Target, a BamE domain-containing outer membrane protein assembly factor from Gammaproteobacteria: MNIYPKVGIDNIQLGMNRRQVTDILGEPLEINTEKGDVEWVYTQNLELSFQREDLYLLGVITIGCKSARLYSKRIIGCNEGELTNIFPFLSLEDDFEEFGKDYVSQEKELSVWVTDGNVTNVSIFPEYDSTGEIPIWPKLSTVQI

Starting antibody Fv: VH: QVQLVQSGGGLVKPGGSLRLSCAASGFTFSKRWMSWIRQAPGKGLEWVSDINSDGSDIEYADFVKGRLTISRDNVKNSMYLHMNSLRVEDTAVYYCARGLVKLEVWGQGTLVTVSA VL: EIVMTQSPGTLSLSPGETATLSCRASQMVDEGFVAWYQQRRGQAPRLLIYGNSMRLTDTPDRFRGSGSGTDFILTISRLEPEDFAVYYCQYAEDYPITFGQGTKLEIK

The site comprises the target's helical residues Thr84 to Ile86 and loop residues including Arg69, Tyr71 to Arg74, Glu82, Pro88, Phe89, Glu107 and Lys108. Numbering runs sequentially along each chain. Every structure, and every gain, loss or lack of change, is a computational estimate rather than a measurement. Each round tests a substitution on the parent, the best design so far.

## Round 1: heavy-chain R32F

Predicted binding is weaker with R32F in CDR-H1. Heavy-chain Arg32 only grazes the target's Gly81 and Glu82, yet the phenylalanine variant cannot be placed reliably. Losing a positive charge near the glutamate may matter, although such sparse contacts explain little.

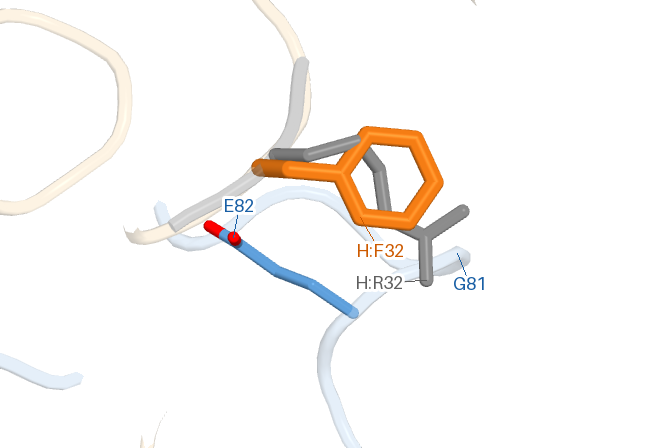
Heavy-chain R32F beside Gly81 and Glu82, with the old side chain gray, the new one orange and target residues blue. Only one of the repeated predictions is pictured each time, with dashes for its possible hydrogen bonds; the text follows the consensus of the predictions, so the two can differ.

## Round 2: light-chain A92S

A92S in CDR-L3 leaves predicted binding essentially unchanged. Alanine and serine both hydrogen-bond to the target's Lys73 through their backbone, so the added hydroxyl appears to offer nothing. The parent keeps alanine.

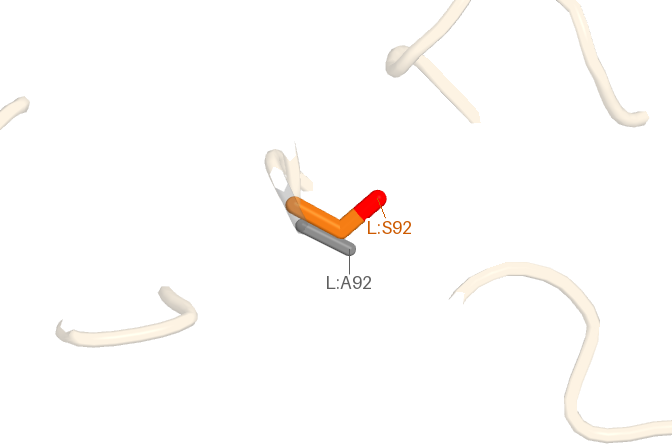
Light-chain A92S, with no target residue near enough to be drawn.

## Round 3: light-chain E93F

The neighboring substitution, E93F, is computed to be unfavorable. Light-chain Glu93 lies against the target's Tyr71 and makes a backbone hydrogen bond to Lys73; with phenylalanine, the binding mode becomes uncertain. A rigid, uncharged ring may suit this lysine-bearing loop less well than a flexible acid.

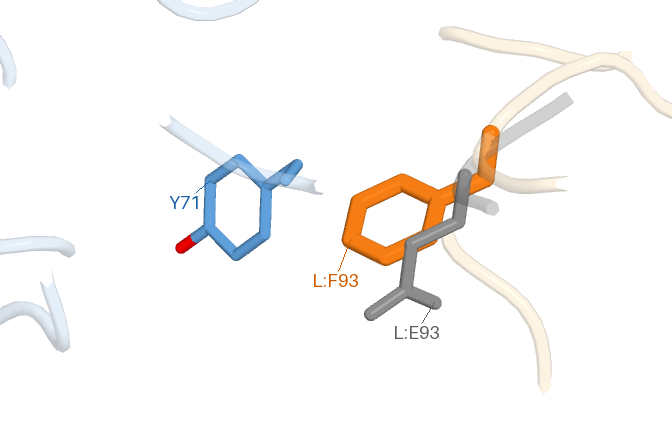
Light-chain E93F next to the target's Tyr71.

## Round 4: heavy-chain V101E

With V101E in CDR-H3, predicted binding is sharply reduced. Heavy-chain Val101 rests on the target's Ile86 and Pro88, whereas the glutamate variant has no dependable pose. Pressing a longer, charged side chain into this nonpolar patch probably costs hydration without adequate compensation.

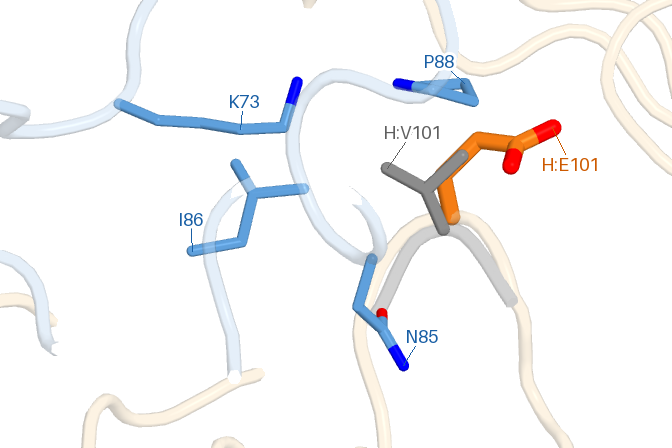
Heavy-chain V101E among the target's Lys73, Asn85, Ile86 and Pro88.

## Round 5: heavy-chain L100V

L100V, also in CDR-H3, is predicted to be helpful. Heavy-chain Leu100 packs against the target's Lys73 and bonds through its backbone to Asn85, while valine only brushes Lys73 and Ile86. Heavy-chain Trp33 now meets Lys73, heavy-chain Lys102 trades its backbone hydrogen bond to Asn85 for a side-chain one, and heavy-chain Glu104 lets go of Asn85. The shorter residue may let its neighbors settle better. This variant becomes the parent.

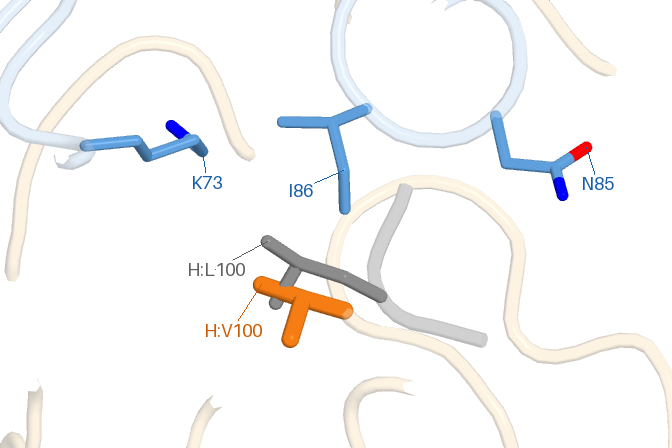
Heavy-chain L100V near the target's Lys73, Asn85 and Ile86.

## Round 6: light-chain Y95S

The Y95S variant, altered in CDR-L3, is expected to be a much weaker binder. Light-chain Tyr95 leans on the target's Ser72, and with serine the complex is no longer modelled with confidence. The effect is large for so modest a contact, suggesting that the ring also supports the surrounding antibody loops.

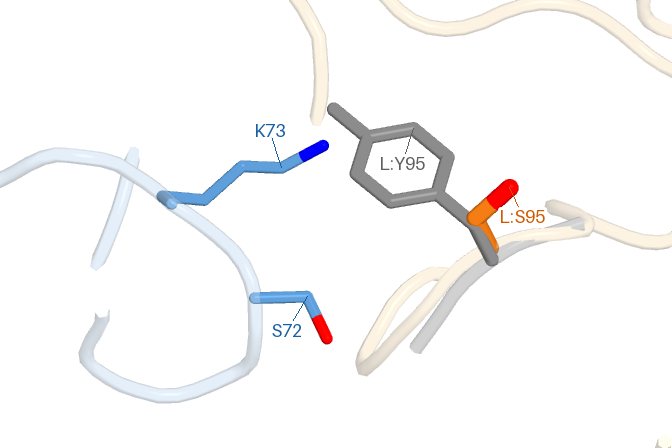
Light-chain Y95S beside the target's Ser72 and Lys73.

## Round 7: light-chain D30N

Predicted binding is far weaker after D30N in CDR-L1. Light-chain Asp30 forms a salt bridge with the target's Lys108, and the asparagine variant yields no reliable arrangement. Since the amide keeps roughly the same shape, the negative charge is probably what matters.

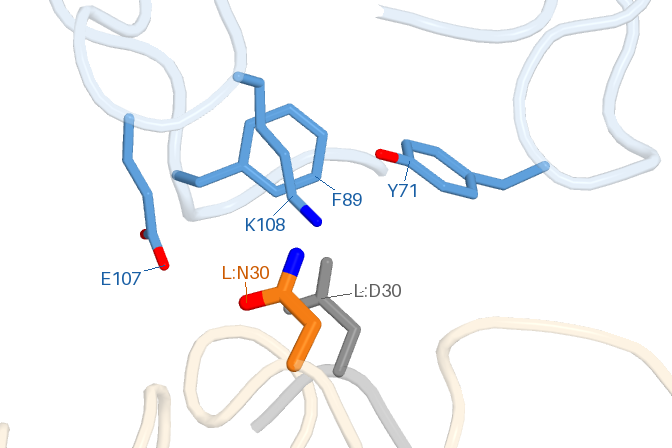
Light-chain D30N with the target's Tyr71, Phe89, Glu107 and Lys108.

## Round 8: light-chain D94T

D94T in CDR-L3 is predicted to be harmful. Light-chain Asp94 hydrogen-bonds to the target's Ser72, but threonine holds no lasting contact. Its branched, neutral side chain seems a poor replacement for a carboxylate acceptor.

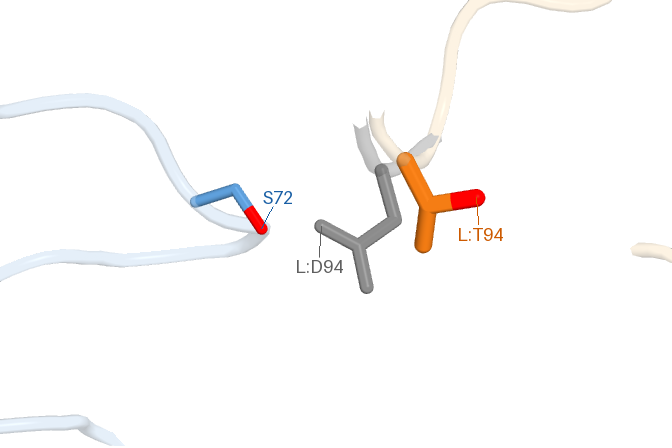
Light-chain D94T facing the target's Ser72.

## Round 9: heavy-chain W33N

W33N in CDR-H1 is predicted to be harmless, though no improvement. Heavy-chain Trp33 packs against the target's Lys73, Glu82 and Ile86; asparagine retains only Glu82, including the backbone hydrogen bond to it. The backbone of heavy-chain residues 100 to 102 gains bonds to the target's Asn85, perhaps offsetting losses at Arg74, Ser72 and elsewhere on Asn85. The indole appears dispensable, but the parent is retained.

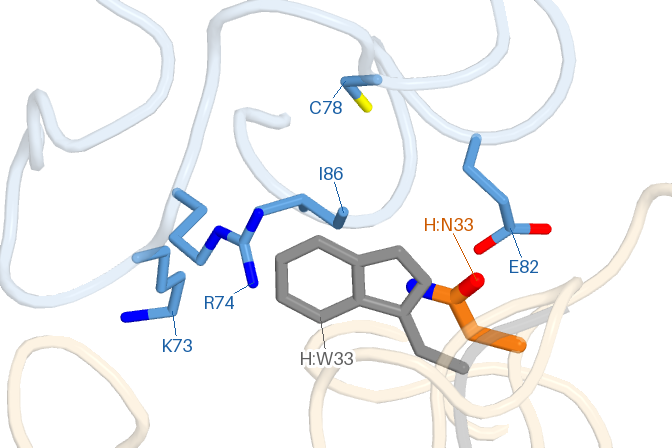
Heavy-chain W33N amid the target's Lys73, Arg74, Cys78, Glu82 and Ile86.

## Round 10: heavy-chain V100D

V100D reduces predicted binding. Where heavy-chain Val100 lightly touches the target's Lys73 and Ile86, aspartate packs against Lys73 and forms a salt bridge with it. However, light-chain Ala92 and Glu93 lose their backbone hydrogen bonds to that lysine. The new charge apparently draws Lys73 away from partners that serve the interface better.

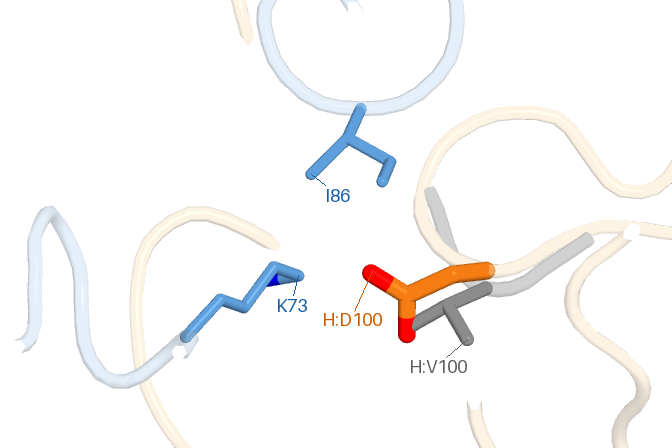
Heavy-chain V100D near the target's Lys73 and Ile86.

## Round 11: light-chain G32Y

Predicted binding is stronger with G32Y in CDR-L1. Light-chain Gly32 scarcely reaches the target's Pro88, whereas tyrosine spreads across Pro88, Phe89, Glu107 and Lys108 and hydrogen-bonds to Glu107. A ring with a polar tip plausibly suits this nonpolar surface and its charged rim. The substitution is carried forward with heavy-chain L100V.

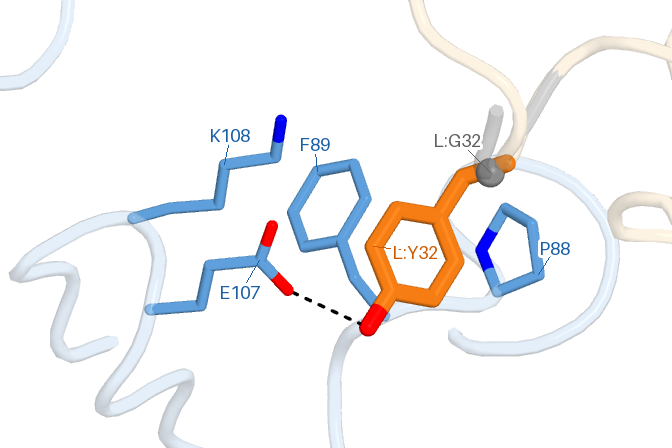
Light-chain G32Y against the target's Pro88, Phe89, Glu107 and Lys108.

## Round 12: heavy-chain D57R

D57R in CDR-H2 is computed to be strongly unfavorable. Heavy-chain Asp57 forms a salt bridge with the target's Arg69, packs against Arg74 and hydrogen-bonds to its backbone. No convincing pose emerges with arginine, which presumably replaces attraction with repulsion and adds bulk.

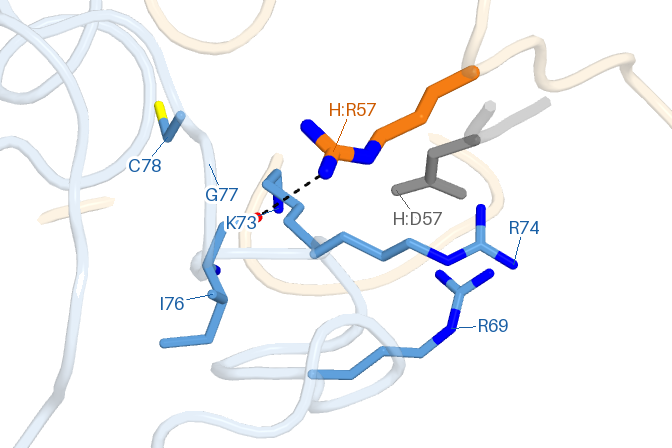
Heavy-chain D57R near the target's Arg69, Lys73, Arg74 and Ile76 to Cys78.

## Round 13: heavy-chain W33G

With W33G, predicted binding is improved. Glycine gives up the tryptophan's packing on the target's Lys73, Glu82 and Ile86 but keeps the backbone hydrogen bond to Glu82. The backbones of heavy-chain Lys31 and Ser53 gain bonds to Glu82, while heavy-chain Arg32 exchanges its salt bridge with Glu82 for a bond to the Gly81 backbone. Heavy-chain Ser56 loses a backbone bond to the target's Arg74.

Removing the side chain may permit a closer approach than asparagine does, though that variant has an earlier parent. Glycine is carried forward.

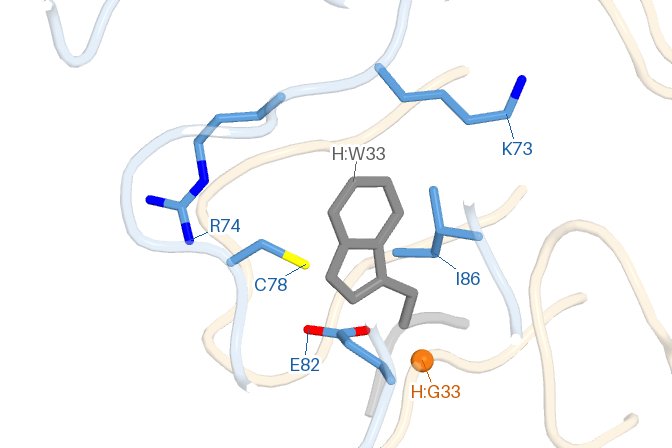
Heavy-chain W33G with the target's Lys73, Arg74, Cys78, Glu82 and Ile86.

## Round 14: heavy-chain V101T

V101T makes no appreciable difference to predicted binding. Threonine preserves the valine's packing on the target's Ile86 and Pro88 and its backbone bond to Asn85, and adds a hydrogen bond to the Ile86 backbone. Packing on Lys73 disappears, as does the salt bridge from heavy-chain Asp54 to the target's Arg74. Unlike glutamate, a neutral residue of valine's shape seems tolerated. Valine stays.

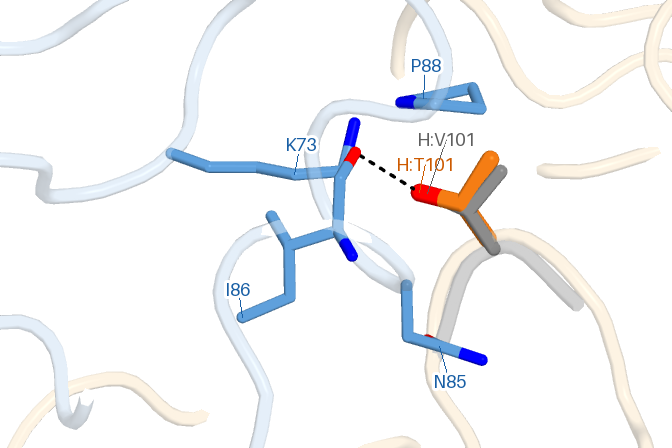
Heavy-chain V101T beside the target's Lys73, Asn85, Ile86 and Pro88.

## Round 15: light-chain D30K

The D30K variant is expected to be a far weaker binder. In this parent, light-chain Asp30 hydrogen-bonds to the target's Tyr71 besides pairing with Lys108; lysine sustains neither contact. Light-chain Tyr32 also slips off the target's Pro88, and heavy-chain Asp54 and Ser56 release Arg74. Together with D30N, this points to a need for negative charge.

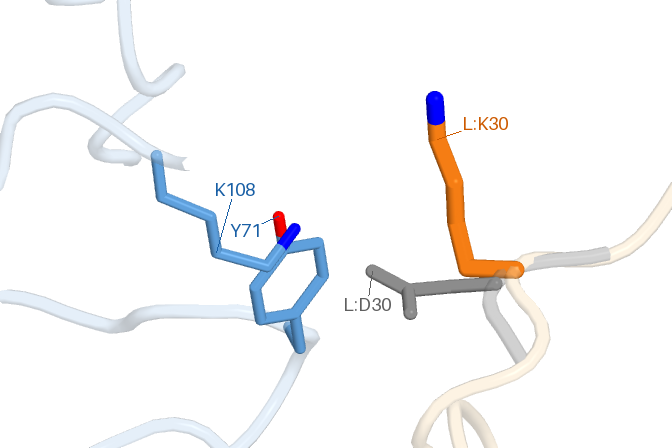
Light-chain D30K facing the target's Tyr71 and Lys108.

## The resulting design

The best design combines heavy-chain W33G/L100V with light-chain G32Y. Its interface is modelled confidently, and its predicted binding is much stronger than that of the starting antibody.

Final sequence: VH: QVQLVQSGGGLVKPGGSLRLSCAASGFTFSKRGMSWIRQAPGKGLEWVSDINSDGSDIEYADFVKGRLTISRDNVKNSMYLHMNSLRVEDTAVYYCARGVVKLEVWGQGTLVTVSA VL: EIVMTQSPGTLSLSPGETATLSCRASQMVDEYFVAWYQQRRGQAPRLLIYGNSMRLTDTPDRFRGSGSGTDFILTISRLEPEDFAVYYCQYAEDYPITFGQGTKLEIK

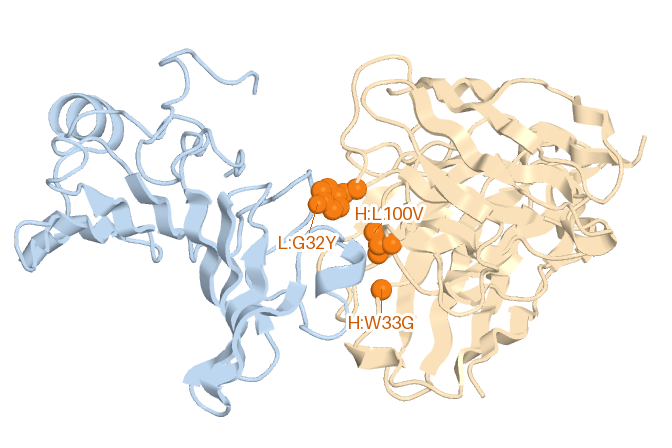
The final complex, with the target pale blue, the antibody pale orange and side chains that differ from the start as orange spheres.

The predictions favor acids at light-chain 30, opposite the target's Lys108, and heavy-chain 57, opposite Arg69 and Arg74. The target's Ile86 and Pro88 suit valine or threonine at heavy-chain 101, and the surface from Pro88 and Phe89 to Glu107 and Lys108 suits tyrosine at light-chain 32. Light-chain Glu93, Asp94 and Tyr95 are best kept along the target's Tyr71 to Lys73, as is heavy-chain Arg32 near Gly81. Glycine at heavy-chain 33 and valine at heavy-chain 100 are preferred, probably because they leave room for the antibody backbone to engage the target's Glu82 and Asn85.

The predictions disfavor neutralizing or reversing the light-chain 30 charge, reversing the heavy-chain 57 charge, and stripping the ring from light-chain 95. They also argue against acids at heavy-chain 100 and 101, even where a new salt bridge forms.